# Design review: a helical minibinder against a phasin

This site posed a problem of mixed chemistry: methionine-rich helices, interspersed with charged side chains and bordered by loops, all had to be matched by an 84-residue minibinder. The target was a phasin protein from Sphingomonadales. All structures and outcomes here were computed, and none was measured.

Target sequence: MLNERKRAAAPIAKSINEVEASLNATMKHMGELMSNIANARMAPGTRMPLTAGMDASEKLLDAATGVTQTYRTVVEAHADLAQDQADIGLKAVSWGDNHECPPMGDAEEQPAPQLRAV

Starting binder, the first baseline: SDEAKAKQAMRKALRSLFAVMDAGHRKAEEGDSDDLEDLVKDAVEKAEKDLEDARKALRKVYTPGEAAFIVNLLLKMFQDIMNK

Predicted starting complex, target first:
């Protein structure tokens, strides 16, 4: 019944990879949003009070930490699922279908939007 | 807590970036002078320090990748400011 277990597990692996991709896309869009706020504030011919856009940007930073923590939790759930599947003999085969999230090493290999040295 | 310190450091860095934007706007509207150049320079130096402090504080709470993502939000804003 190993092939039936692989077939049942494939939609789970696909769905959790899709959730991770959506969170990565959200993190990228949050960076673009904060840049757009700064660029709008810097637009030629405008004078803005010191606090214009600051409250919104602070809330967006709080949201970004929340998205980051959500992503970590999803990655941890992914690792738990991988461990459960390894316990029933699916480790090498199940993850062969979607190898975008290897166990426990993902944070170093996850693309963040351009990790530049300052 | 380390988490509370990291949030405070992030907010401090963000506020310093807004101060750079305001100093740059003032220089653009009032024209160049030694006083305005010093104002911009001081604001940039403070923002650089506050960003580094935020990076250190975040590394105590988050994995390197998570800390880099959060810092990169602020660094992208800083880069956009400096390219103007």
């Amino acid at each position: 019944m190993l092939n039936e277990r692989k077939r049942a597990a494939a939609p789970i692996a696909k769905s959790i990879n899709e959730v991770e991709a959506s969170l990565n896309a959200t993190m990228k869009h949050m960076g673009e949003l904060m840049s757009n706020i700064a660029n709008a504030r810097m637009a030629p011919g405008t004078r803005m009070p010191l606090t214009a856009g600051m409250d919104a940007s602070e809330k967006l930073l709080d949201a970004a930490t929340g998205v980051t923590q959500t992503y970590r939790t999803v990655v941890e759930a992914h690792a738990d699922l991988a461990q459960d599947q390894a316990d029933i003999g699916l480790k090498a085969v199940s993850w062969g279908d979607n190898h975008e999230c290897p166990p426990m090493g993902d944070a170093e290999e996850q693309p963040a939007p351009q990790l530049r040295a300052v | 807590s380390d988490e509370a310190k990291a949030k405070q450091a992030m907010r401090k860095a963000l506020r310093s970036l807004f101060a750079v934007m305001d100093a740059g706007h003032r220089k653009a509207e009032e024209g160049d002078s030694d006083d305005l150049e010093d104002l911009v320079k001081d604001a940039v130096e403070k923002a650089e320090k506050d960003l580094e402090d935020a990076r250190k504080a975040l590394r105590k709470v988050y994995t390197p990748g998570e800390a880099a993502f959060i810092v990169n939000l602020l660094l992208k804003m800083f880069q956009d400011i400096m390219n103007k």

Each mutant carried replacements in the binder and was compared with the baseline, meaning the best design up to that point.

## 1. Arg11Leu/Met21Leu

Arg11 formed a salt bridge with target Asp62, and Met21 lay against target Ala38, Arg41 and Met42. With both replaced by leucine, binding was predicted to go down. No reliable pose emerged, so the lost charge, the branched side chain at position 21, or both could have been responsible.

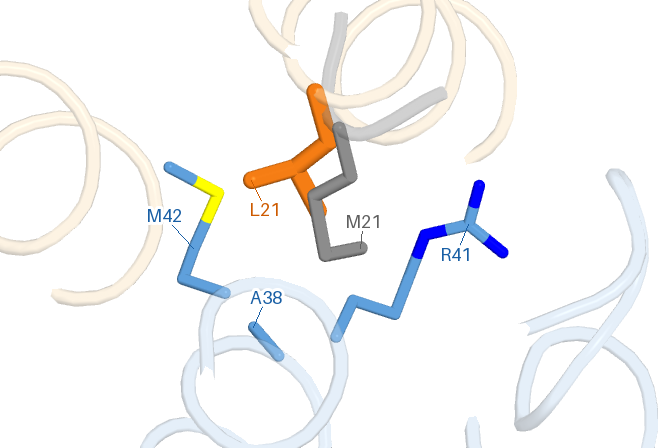
Met21Leu is shown with the old side chain in gray, the new one in orange, and target Ala38, Arg41 and Met42 in blue. In every panel, a dashed line is a polar contact in that particular model; the discussion ignores those that don't recur across predictions.

## 2. His25Arg/Arg55Val

His25 touched target Thr46 and Arg47 and hydrogen-bonded to the former's backbone, while Arg55 had no steady partner. By the model's reckoning, this mutant bound about as well as the baseline. Arg25 bonded to the backbone of target Met48 but sat near target Arg41, a repulsion perhaps offset by binder Asp22's new salt bridge to that arginine.

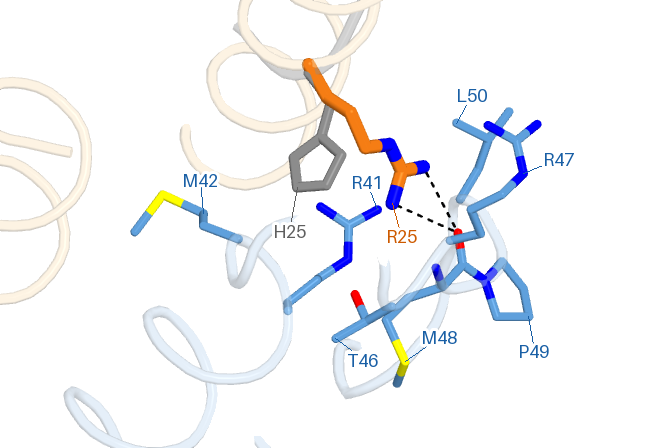
His25Arg is shown with target Arg41, Thr46, Arg47 and Met48.

## 3. Glu29Asp/Thr63Asp

Glu29 made a salt bridge with target Arg47, and Thr63 grazed target Arg72. The mutant ranked alongside the baseline in predicted binding. The shorter Asp29 lost contact and Asp63 remained marginal, suggesting that this bridge contributed little.

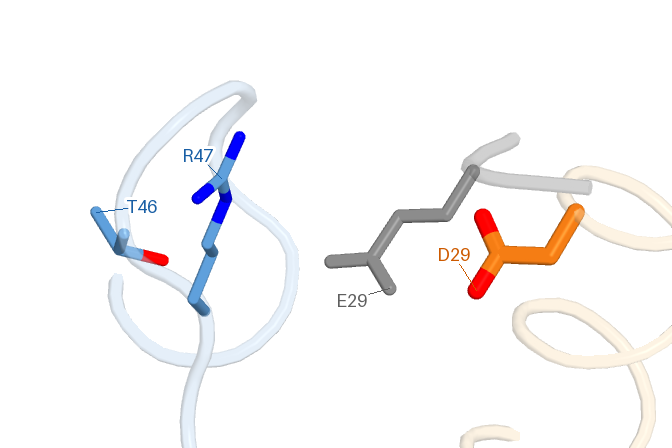
Glu29Asp is shown with target Thr46 and Arg47.

## 4. Tyr62Thr/Lys76Leu

Tyr62, in a binder loop, rested on target Gln69, while Lys76 only brushed target Ser35. The pair seemed to hurt modelled binding. The complex could not be placed with confidence; loss of the aromatic ring was a plausible cause, but neither replacement was tested alone.

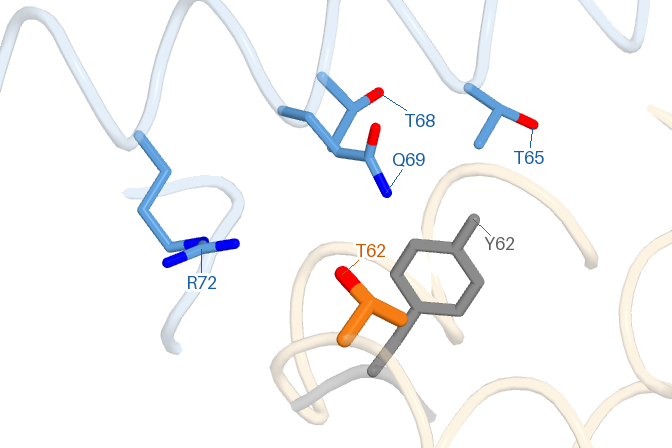
Tyr62Thr is shown with target Thr65, Thr68, Gln69 and Arg72.

## 5. Phe18Thr/Met21Ala

Phe18, on the binder's first helix, contacted target Arg41, Gly53, Met54 and Ser57, and Met21 covered the adjoining patch around target Ala38. The prediction classed this mutant as affinity-reducing. Its pose was uncertain, but shrinking both side chains probably removed much of the nonpolar surface holding that helix against the target.

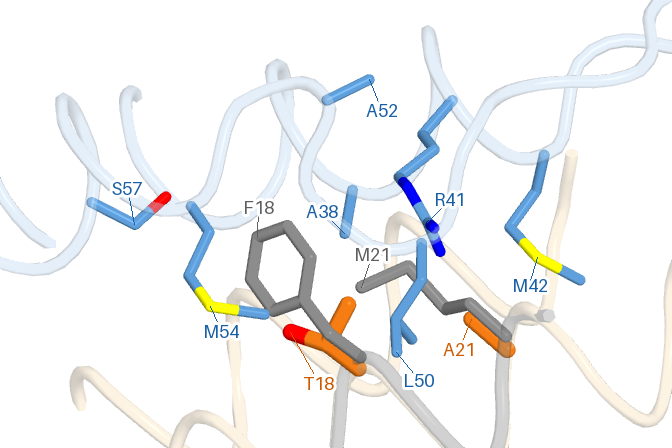
Phe18Thr/Met21Ala is overlaid on the baseline pose, with target Ala38, Arg41, Met42 and Met54.

## 6. His25Arg/Leu75Ala

His25 bonded to the backbone of target Thr46, and Leu75 touched target Val118. With these replacements, binding was expected to stay flat. Arg25 and binder Asp22 behaved as in mutant 2, while Ala75 met target Pro113, suggesting that the target's tail could accommodate a smaller partner.

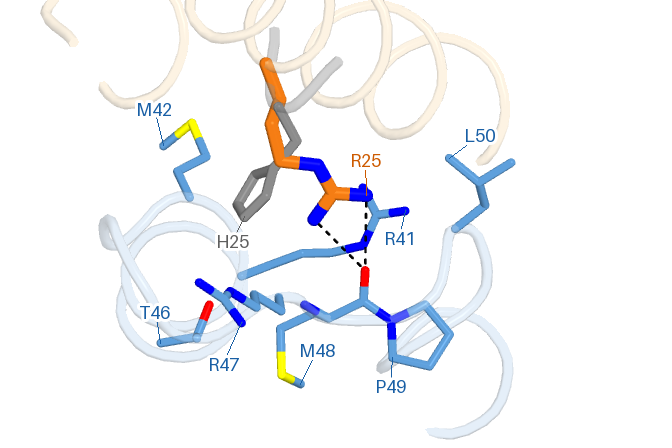
His25Arg is shown with target Arg41, Thr46 and Met48.

## 7. Phe18Trp/Ala19Lys

Phe18 sat between target Arg41 and Met54, and Ala19 scarcely reached target Leu50. The model judged this mutant a weaker binder than the baseline and gave no dependable pose. Tryptophan may have been too bulky, although the added lysine charge could also have interfered.

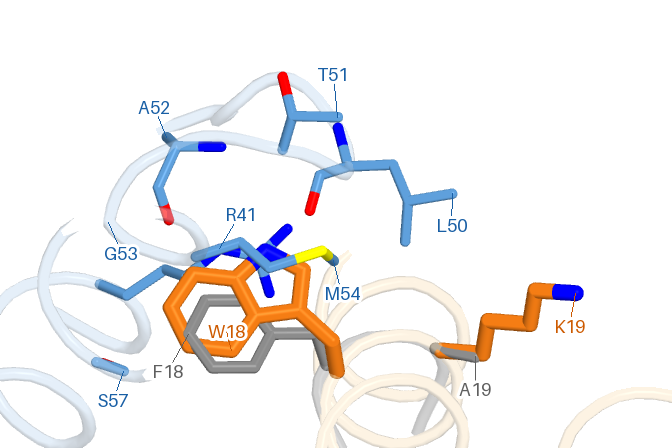
Phe18Trp/Ala19Lys is overlaid on the baseline pose, with target Arg41, Leu50, Met54 and Ser57.

## 8. Leu51Phe/Lys76Ser

Leu51, on the second helix, had no lasting target contact, and Lys76 skimmed target Ser35. Predicted binding came out level with the baseline. Phe51 stayed off the interface, and Ser76 lightly touched target Gly31 and Ser35. Binder Arg55 and Arg59 gained salt bridges to target Glu109 without evident benefit, perhaps because exposed ion pairs compete with water.

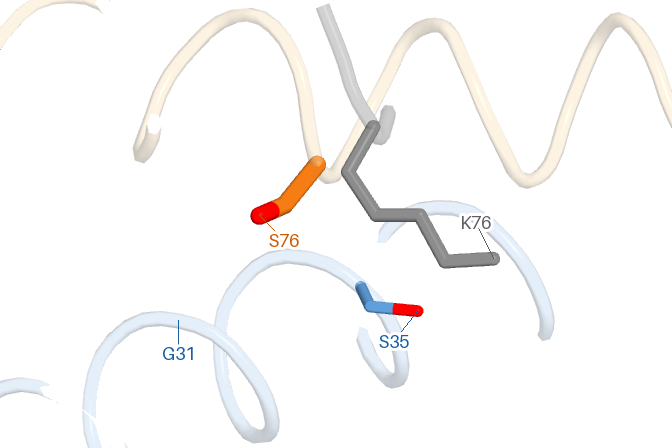
Lys76Ser is shown with target Gly31 and Ser35.

## 9. Phe18Gly

This replacement removed the ring that lay against target Arg41, Gly53, Met54 and Ser57. It appeared to weaken computed binding, and no trustworthy pose remained. Here the effect belonged to position 18 alone, probably through lost packing and glycine's tendency to loosen a helix.

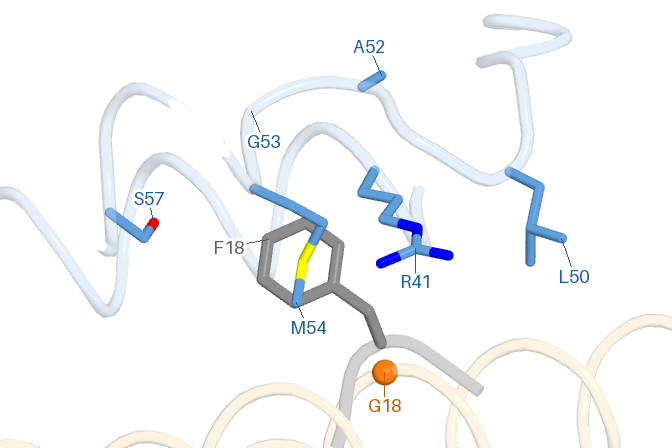
Phe18Gly is shown with target Arg41, Gly53, Met54 and Ser57.

## 10. Leu14Lys/Glu66Gln

Leu14 nestled against target Ser57, Glu58 and Leu61; Glu66 touched target Thr68 and paired with target Arg72. The mutant was predicted to be strongly affinity-reducing. Its placement was unresolved, but burying a lysine charge would be costly, and neutral glutamine could not preserve the salt bridge. Either might have dominated.

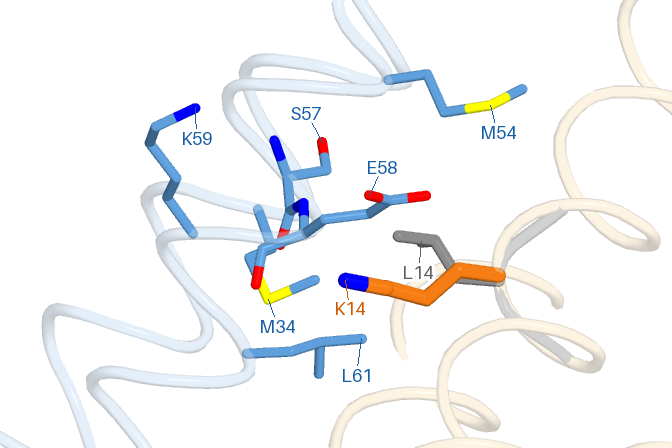
Leu14Lys is overlaid on the baseline pose, with target Ser57, Glu58 and Leu61.

## 11. Met21Tyr/Leu73Ala

Met21 contacted target Ala38, Arg41 and Met42, while Leu73 made glancing contact with target Met27, Gly31, Met34 and Ala64. With both replaced, binding was predicted to fall sharply. No convincing pose was found. A rigid ring may have crowded the space suited to flexible methionine, or alanine may have left a cavity.

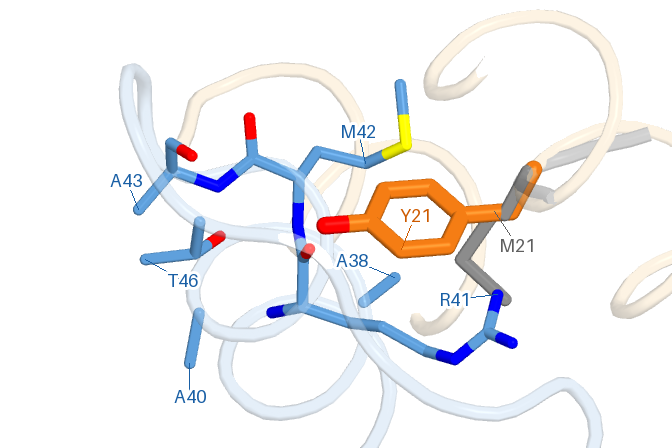
Met21Tyr is overlaid on the baseline pose, with target Ala38, Arg41 and Met42.

## 12. Arg15Val/Leu73Ile

Arg15 touched target Met54 and bridged to target Glu58, while Leu73 lay loosely near target Met34. By the model's estimate, the mutant roughly matched the baseline. Val15 kept the contact with target Met54, and Ile73 settled against target Met34. Binder Arg11 switched from target Asp62 to Glu58, possibly covering for the missing arginine.

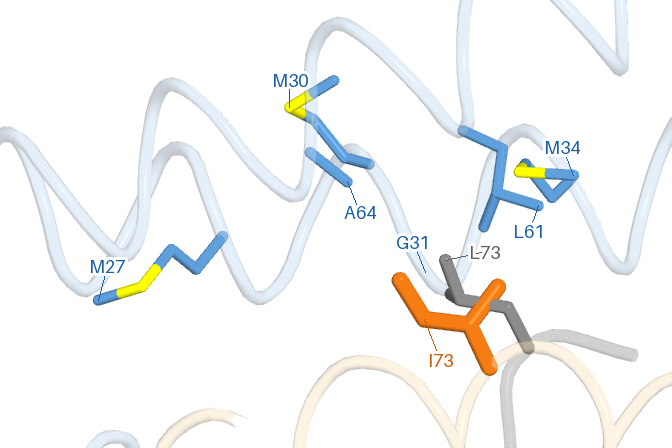
Leu73Ile is shown with target Met27, Met30, Met34 and Leu61.

## 13. Glu3Tyr/Leu75Trp

Glu3 hardly reached target Gln69, and Leu75 leaned on target Val118. The mutant ranked beside the baseline in computed binding. Tyr3 stayed peripheral, Trp75 met target Ala112 and Pro113, and binder His25 lost its hydrogen bond as binder Asp22 gained a bridge to target Arg41. Given mutant 6, size at position 75 seemed unimportant. The starting design was still the baseline.

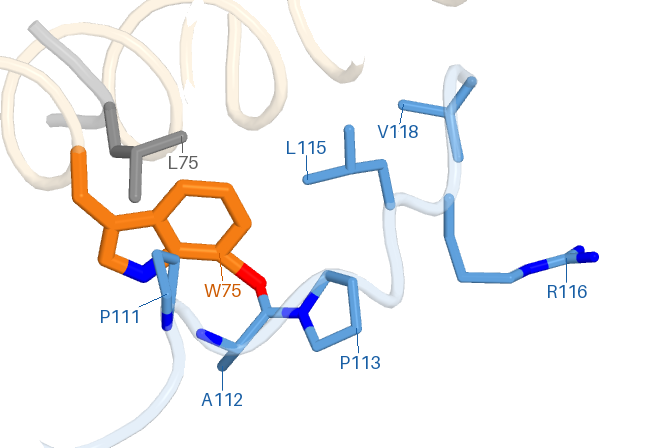
Leu75Trp is shown with target Ala112, Pro113 and Val118.

## 14. Asp80Ala

Asp80, on the third helix, hydrogen-bonded to target Ser35. Alanine there seemed to help predicted binding greatly, and this mutant became the baseline. Ala80 rested on the same serine, binder Phe69 gained contact with target Ala64, and binder Leu73 engaged target Met30 and Leu61. Binder Tyr62 and Met77 parted from target Gln69 and Ala38, respectively. Stripping water from the carboxylate had probably cost more than its hydrogen bond repaid, whereas small, helix-favoring alanine could let the helix seat more closely.

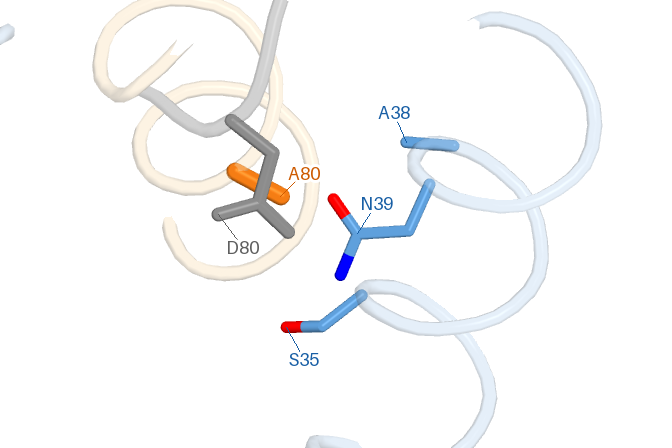
Asp80Ala is shown with target Ser35, Ala38 and Asn39.

## 15. His25Leu/Lys84His

His25 bonded to the backbone of target Thr46, and the terminal Lys84 touched target Met42. The prediction classed the pair as affinity-enhancing, and both were carried forward. Leu25 and His84 each lay against target Met42, with His84 also bonding to its backbone, and binder Asp22 bridged to target Arg41. Better enclosure of the methionine was a likely reason, though neither replacement could be credited separately.

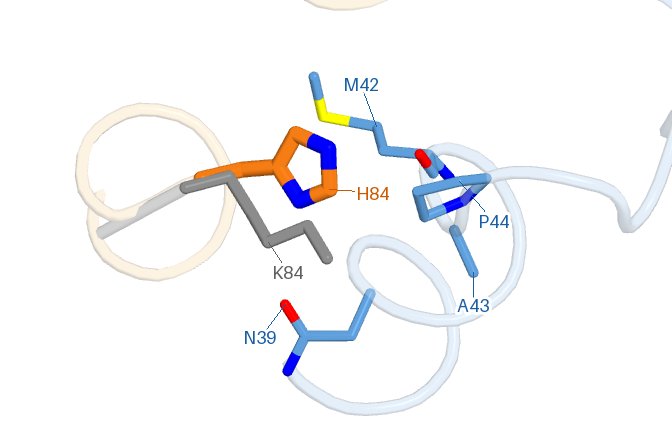
Lys84His is shown with target Asn39, Met42, Ala43 and Pro44.

## 16. Gly24Lys/Ile70Leu

Gly24 had no regular target partner, and Ile70 touched target Thr65. With these replacements, binding was predicted to go up, and the mutant became the baseline. Lys24 reached target Met42, and Leu70 covered target Ala64 as well as Thr65. Elsewhere, binder Glu3 and Asn72 gained hydrogen bonds, while binder Ile81 left target Met42. Broader packing or a steadier helix without glycine could have explained the gain.

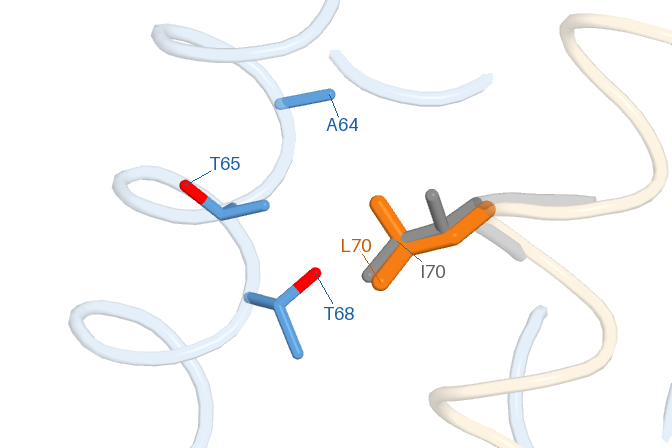
Ile70Leu is shown with target Ala64, Thr65 and Thr68.

## 17. Asp22Glu

Asp22 bridged to target Arg41 and touched target Leu50. The model rated this mutant about equal to the baseline, which was retained. Glu22 kept the leucine contact but lost the bridge, suggesting another dispensable ion pair.

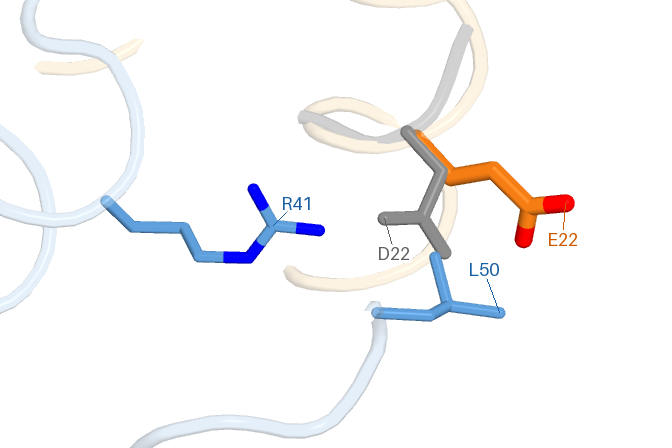
Asp22Glu is shown with target Arg41 and Leu50.

## The best design and what the target favors

Mutant 16 was best overall, with predicted binding far above that of the start. It carried Gly24Lys/His25Leu/Ile70Leu/Asp80Ala/Lys84His, and its interface was modelled with confidence.

Final sequence: SDEAKAKQAMRKALRSLFAVMDAKLRKAEEGDSDDLEDLVKDAVEKAEKDLEDARKALRKVYTPGEAAFLVNLLLKMFQAIMNH

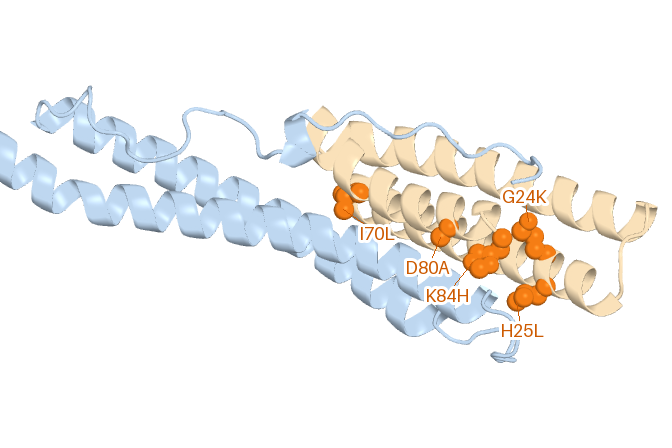
The final complex is shown with the target in pale blue, the binder in pale orange, and side chains that differ from the start as orange spheres.

The predictions favored a largely nonpolar face built from the binder's first and third helices. On the first, that meant phenylalanine at 18 against target Arg41 and Met54 and, on the evidence of paired replacements, leucine at 14 and methionine at 21. On the third, they favored small, uncharged alanine at 80 opposite target Ser35, with leucine or isoleucine at 73 near target Met34. Binder Leu25 with His84, and Lys24 with Leu70, helped as pairs, adding cover around target Met42 and Ala64.

Binder position 75 and the salt bridges from positions 15, 22 and 29 tolerated change. The predictions argued against glycine at 18 and aspartate at 80 and, less directly, against a charge at 14, reshaping 18 or 21, or shrinking 73. Binder Arg11, Tyr62 and Glu66 were replaced only in pairs predicted to bind more weakly, so keeping them remained the cautious choice.